Antibody variants against a sugar metabolism cluster protein

A loop phenylalanine, flanked by charged side chains, marks this site on the target, a sugar metabolism cluster protein. The binder is an antibody Fv whose heavy chain (HC) and light chain (LC) are each numbered sequentially. Residues without a chain label belong to the target. Every verdict on binding comes from scoring a predicted structure, so neither structures nor outcomes are measured.

Target sequence: MADDDEGANLLIEVTKDFGETYAEVQAWAVPPSDRYPDGIKYSMQYGTTDGKTIIRYDNFPDHPGAAPHHKHLSNGKIEDIEFSGLEALYDRFKQEVRDHGEHW

Starting design and first lead: VH: EVQLVQSGAEVKKPGESLKISCKGSGYSITDLIIGWVRQMPGKGLEWMGMIDPLDSEIRYSPSFQGQVTISADKSITTAYLQWSSLKASDTAMYYCARLTYDYDIRTLDPWGQGTLVTVSS VL: DIVMTQTPLSSPVTLGQPASISCRSSQSLVDSKGNNYLSWLQQRPGQPPRLLIYKASNRASGVPDRFSGSGAGTDFTLKISRVEAEDVGVYYCMQSLEFPYTFGGGTKVEIK

Structure prediction before any mutation:
Amino acid sequence: MADDDEGANLLIEVTKDFGETYAEVQAWAVPPSDRYPDGIKYSMQYGTTDGKTIIRYDNFPDHPGAAPHHKHLSNGKIEDIEFSGLEALYDRFKQEVRDHGEHW
Amino acid sequence: EVQLVQSGAEVKKPGESLKISCKGSGYSITDLIIGWVRQMPGKGLEWMGMIDPLDSEIRYSPSFQGQVTISADKSITTAYLQWSSLKASDTAMYYCARLTYDYDIRTLDPWGQGTLVTVSS
Amino acid sequence: DIVMTQTPLSSPVTLGQPASISCRSSQSLVDSKGNNYLSWLQQRPGQPPRLLIYKASNRASGVPDRFSGSGAGTDFTLKISRVEAEDVGVYYCMQSLEFPYTFGGGTKVEIK
């Protein structure tokens, strides 16, 4: 069990194996700040087992613009996404994975 | 006080491996995205990549992808830069710097003191 | 990648005289909120870089008021109103709007 670091608490840690594809989700509660205005750090990855990303949601600060939440697509495009809370975002991610034919 | 403290200077031969470190002293793990910057002798600054030690999320500059390995140990608030096989052209000063949003934009503050890596036969 | 072009490469200056350094980006550094993702760094001889100016025109803590930044979009200027001996070093502009972050080639300020 990873200990909670000071100021950070693990909220979600899920790995799903769909055979040739997988999903990995990790989310942390962190102190709200300019970097984390919603108090959450997360990554939600759906990809192939040979290393290709199909869909990825994250709020890592590598994307241009003011919107911290974004979605990475298999064609390399990055789209801004709306954040209405971690639970809603996670439900949306799971639904997109199901839309690709996975049983989740 | 808060600072980035890097490991000491290294003198190596081509083909040897090396791992240098950058410790975020006095920082919370949630405040510590670490970037690595190379400065070859007499040259300017080059961005190599960055890591969030909280979850080890990494981004590499394209020219450094596959050339170095960035990693972290969140239990000691430390980021690493590693080569599996050094080349003479890897001779440079290597800085770490903290990516911060404290200034309404992201920028780099503070910087570590640098680690001089010398690779020569 | 966003290309950052600095001029001049070298700026020899008489003590007490002004210095002016230009930085031009290959694309606008303004985000949707109107903030310029442009920083100036100072690297004194034998020292690491330090943050001098952020958001194009704001001085970082402890930076003397003889340093000023101006500009927006693609054109930025760093000015030192009266150069002192401690200002000798190399100055870099840096963009942090989009990854990979990129630096200008540097401008060496030296006393002639």

Trial 1. Problem: HC E57 in CDR-H2 forms salt bridges with target K41 and R56, rests on F60 and lies near D58. LC S32 in CDR-L1 grazes A66. What follows from HC E57D/LC S32I? Solution: Predicted binding is sharply reduced, and no reliable pose emerges. The shorter acid may fall short of its partners, though either substitution could be responsible.

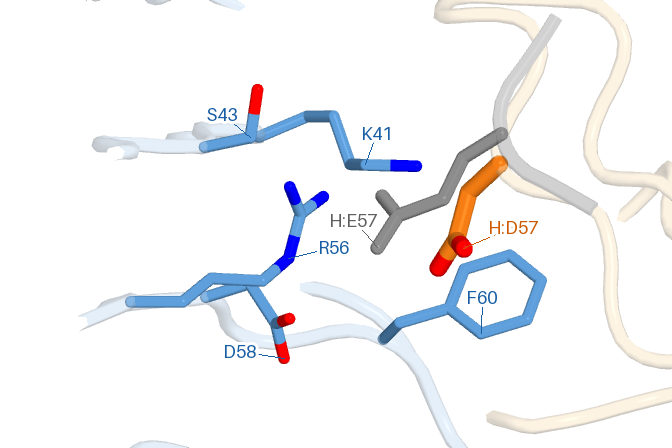
HC E57D overlaid on the earlier pose near K41, R56 and F60, with the old side chain gray, the new one orange and target residues blue. Throughout, dashed lines are the polar contacts of just the one model drawn; the description keeps to bonds found in a majority of the models.

Trial 2. Problem: In CDR-H3, HC Y103 has no lasting target contact, while HC R106 hydrogen-bonds to the H63 backbone. How does HC Y103D/R106W fare? Solution: The modelled interface improves, and this variant becomes the current lead. HC W106 lies against R35, P61 and P64, while HC D103 stays unengaged. A broad aromatic ring plausibly suits the two prolines, but the trial does not separate the substitutions.

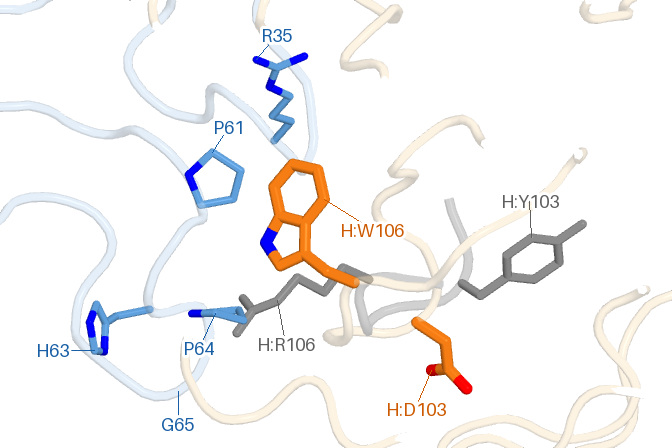
HC Y103D/R106W with target R35, P61, H63 and P64.

Trial 3. Problem: HC L54 in CDR-H2 sits against W28 and K41, and LC Y101 in CDR-L3 hydrogen-bonds to the P61 backbone. What does HC L54P/LC Y101L do? Solution: The pair is predicted to be very harmful, leaving the binder's placement uncertain. Proline may distort its loop, and leucine lacks tyrosine's hydrogen-bonding hydroxyl.

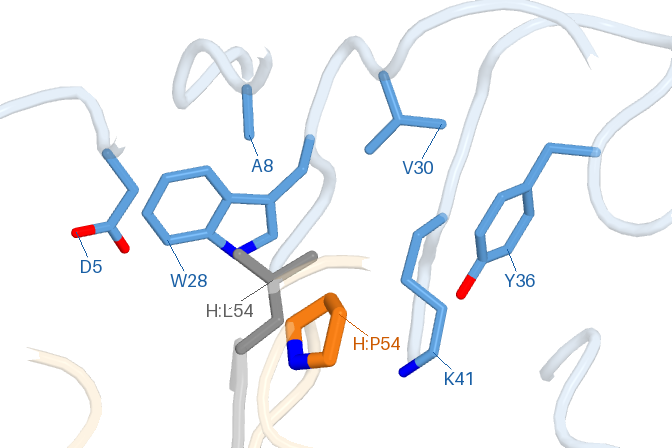
HC L54P overlaid on the earlier pose near target W28 and K41.

Trial 4. Problem: HC E57 still pairs with K41 and R56. What happens when HC E57R reverses its charge? Solution: Predicted binding is reduced. The arginine touches F60 and forms salt bridges with D58 and D62, but sits against positive R56, and HC R59 loses its F60 contact. The new pairings apparently fail to repay those lost.

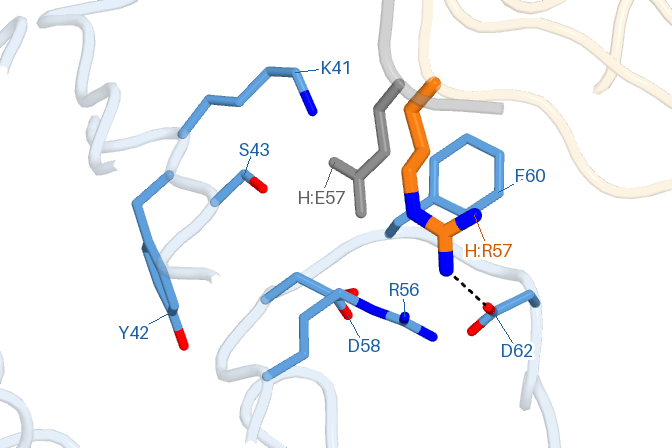
HC E57R among target K41, R56, D58, F60 and D62.

Trial 5. Problem: In CDR-H1, HC T30 nestles against V30 and P31, while HC D31 has no consistent partner. What comes of HC T30K/D31Q? Solution: The modelled interface deteriorates severely, with no trustworthy pose to inspect. Lysine may be too long for threonine's niche, and removing an acid near R35 could also matter.

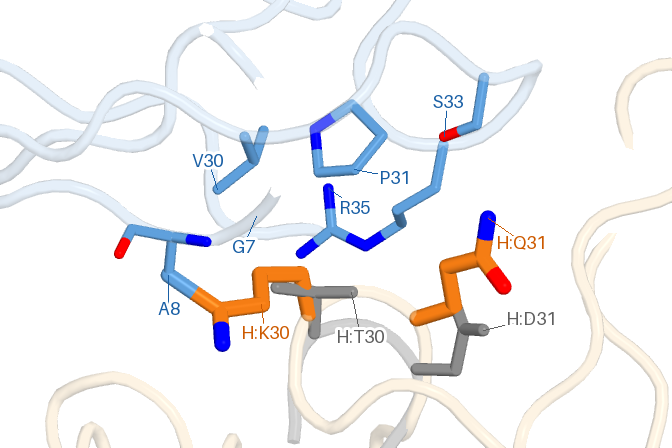
HC T30K/D31Q with target V30, P31 and R35.

Trial 6. Problem: HC D31 makes no stable contact in the current lead. What is the effect of HC D31I alone? Solution: It is predicted to be harmful. Isoleucine finds no partner either, so the contacts do not explain the result. Lost longer-range attraction to R35 is one possibility.

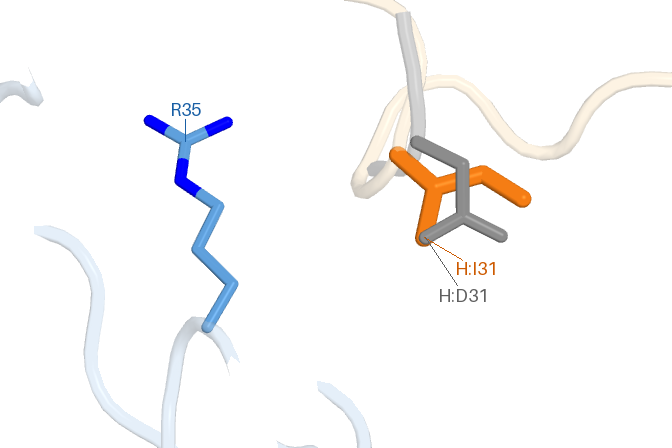
HC D31I with target R35.

Trial 7. Problem: HC L54 contacts W28 and K41, and LC L97 in CDR-L3 just brushes H63 and P64. How does HC L54Y/LC L97I compare? Solution: Predicted binding falls far below that of the current lead, and the complex cannot be modelled with confidence. Tyrosine may crowd W28, although the LC substitution cannot be ruled out.

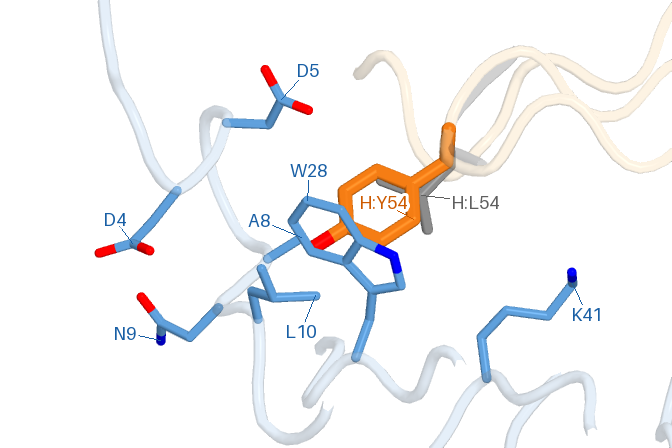
HC L54Y overlaid on the earlier pose near target A8, W28 and K41.

Trial 8. Problem: LC F99 in CDR-L3 leans on D62. What does LC F99L bring? Solution: Predicted binding is improved, and the substitution joins the current lead. Leucine keeps the D62 contact, so no new partner accounts for the gain. A smaller side chain may simply fit better beside this polar loop.

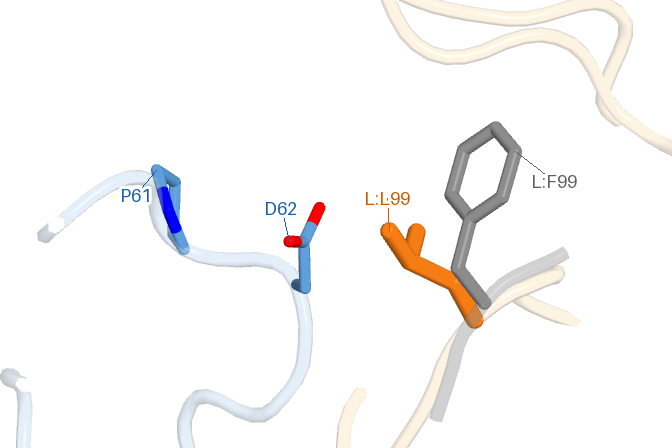
LC F99L with target P61 and D62.

Trial 9. Problem: HC Y101 in CDR-H3 covers D34 and R35, while LC L99 meets D62. What results from HC Y101G/LC L99T? Solution: Predicted binding is essentially unchanged, so the current lead stays. Both new residues make only faint contact, and HC D52 loses its salt bridge to R35. Gains elsewhere may compensate, including a hydrogen bond from the HC T100 backbone to R35 and contact between HC W106 and H63.

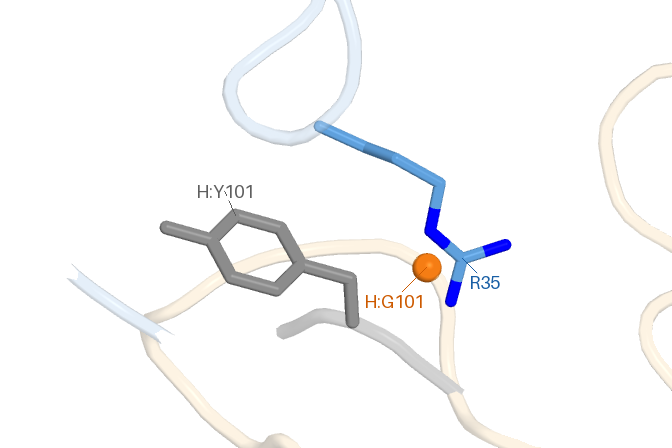
HC Y101G near target R35, with the old binder overlaid on the new pose.

Trial 10. Problem: In CDR-H2, HC E57 pairs with K41 and R56, HC R59 pairs with D58 and D62, and both touch F60. What if HC E57L/R59Q makes them neutral? Solution: The modelled interface deteriorates. Leucine retains contact with F60 and glutamine hydrogen-bonds to D62, but the salt bridges at both positions vanish. This patch seems to need complementary charge as well as packing.

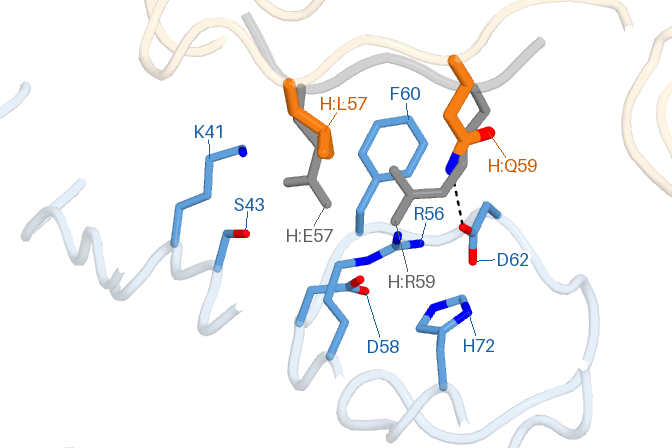
HC E57L/R59Q with target K41, R56, D58, F60 and D62.

Trial 11. Problem: In CDR-H3, HC L99 scarcely reaches P61, and HC Y101 lies over D34 and R35. How does HC L99Y/Y101G perform? Solution: The pair is predicted to be helpful, and both substitutions enter the current lead. HC Y99 hydrogen-bonds to the P61 backbone and, through its own backbone, to R35, while HC G101 only skims D34 and R35. The new bonds may outweigh a lost salt bridge between HC D52 and R35, with glycine perhaps making room.

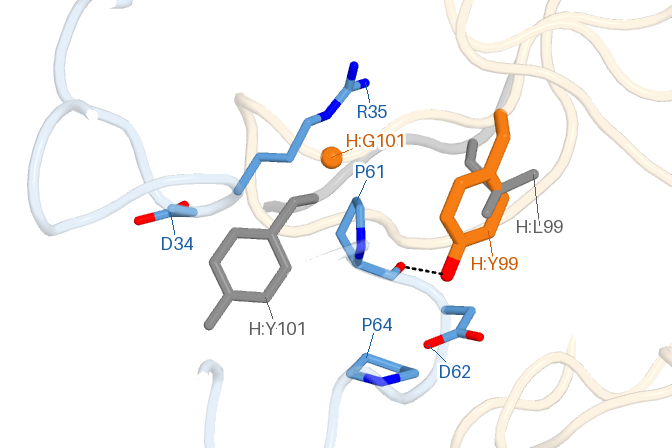
HC L99Y/Y101G with target D34, R35 and P61.

Trial 12. Problem: HC I29 in CDR-H1 lightly touches D5 and A8, and HC L54 remains against W28 and K41. Where does HC I29Y/L54Q leave the design? Solution: Predicted binding is greatly reduced, without a dependable pose. Every replacement of HC L54 so far accompanies a steep decline, suggesting that leucine suits W28, but each comes with a second substitution.

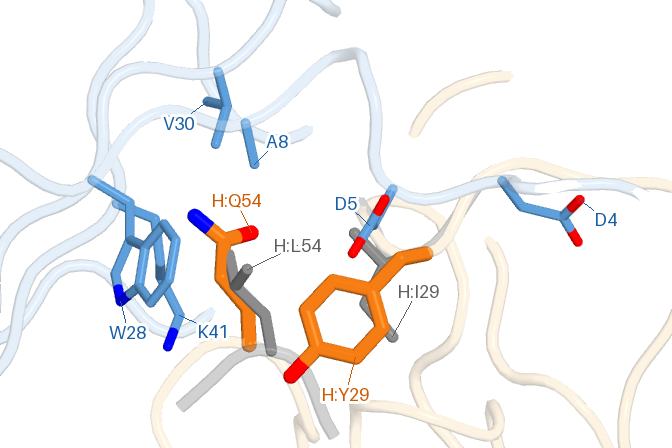
HC I29Y/L54Q overlaid on the earlier pose near target D5, A8, W28 and K41.

Trial 13. Problem: HC G101 has marginal contact with D34 and R35, and LC Y37 in CDR-L1 rests on P64. What does HC G101D/LC Y37L do? Solution: The modelled interface deteriorates. Aspartate gains a salt bridge with R35 and leucine still meets P64, but LC Y101 loses a hydrogen bond to the D62 backbone. Giving up glycine's flexibility or tyrosine's ring may cost more than the salt bridge returns.

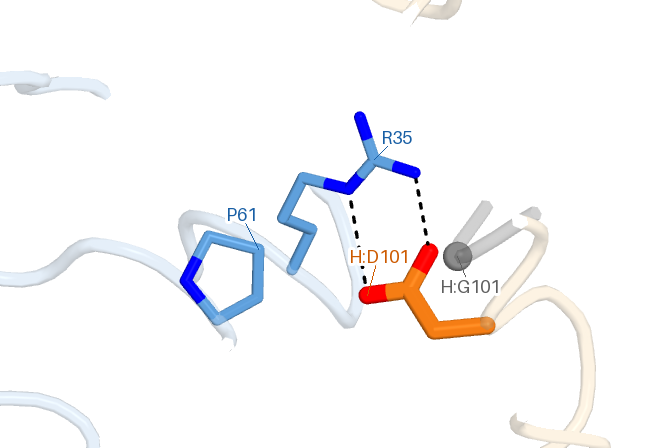
HC G101D with target R35 and P61.

Trial 14. Problem: HC I33 in CDR-H1 fits against R35, F60 and P61, while HC W106 covers P61 and P64. What is the outcome of HC I33Y/W106R? Solution: The combination is predicted to be highly harmful, and no convincing pose remains. Tyrosine may overfill isoleucine's space, while arginine removes the ring that lay over the prolines.

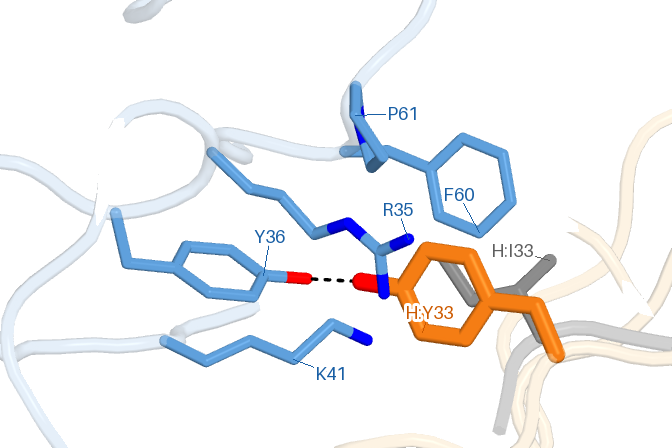
HC I33Y with target R35, F60 and P61.

Trial 15. Problem: LC L99 now touches both D62 and H63. How does LC L99T fare by itself? Solution: Predicted binding is improved, making this variant the current lead. Threonine keeps both contacts and adds a hydrogen bond from its backbone to H63, while HC W106 regains R35. A compact residue probably lets the loops settle closer. In trial 9, the accompanying substitution or the different CDR-H3 may mask this benefit.

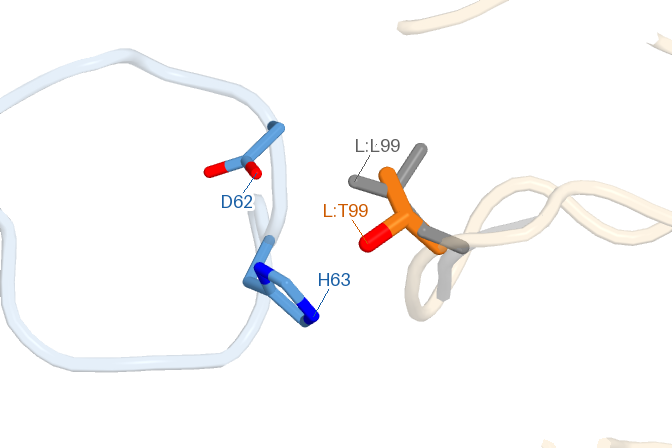
LC L99T with target D62 and H63.

The best design overall is that of trial 15, with predicted binding greatly improved over the start. Relative to the starting sequence, it carries HC L99Y/Y101G/Y103D/R106W and LC F99T.

Final design: VH: EVQLVQSGAEVKKPGESLKISCKGSGYSITDLIIGWVRQMPGKGLEWMGMIDPLDSEIRYSPSFQGQVTISADKSITTAYLQWSSLKASDTAMYYCARYTGDDDIWTLDPWGQGTLVTVSS VL: DIVMTQTPLSSPVTLGQPASISCRSSQSLVDSKGNNYLSWLQQRPGQPPRLLIYKASNRASGVPDRFSGSGAGTDFTLKISRVEAEDVGVYYCMQSLETPYTFGGGTKVEIK

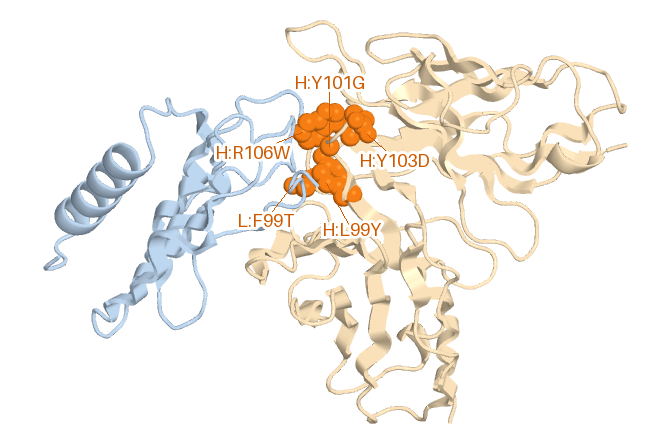
The whole final complex, with the target pale blue, the binder pale orange and side chains that differ from the start as orange spheres.

The predictions favor a binder that wraps the target loop from F60 to G65. Medium-sized hydrophobic residues, HC I33 and HC M50, meet F60, while the aromatic HC W106 covers both prolines and LC Y37 joins it at P64. HC Y99 and LC Y101 hydrogen-bond to the loop's backbone, with glycine nearby at HC 101. At LC 99 a compact side chain is preferred, threonine over leucine over phenylalanine.

Around that loop, the models favor matched charges: acids at HC 52, 55 and 57 for K41, with HC E57 also reaching R56, and arginine at HC 59 for D58 and D62. HC D31 and HC D102 pair with R35 in the final model, while HC T30 fits against V30 and P31, and HC L54 against W28.

The predictions argue against reversing the charge at HC 57, neutralizing HC 57 and 59 together, or removing the acid at HC 31. On the less certain evidence of paired substitutions, they also discourage shortening HC E57, enlarging HC T30 or HC I33, and replacing HC L54, HC W106 or the two LC tyrosines at the loop.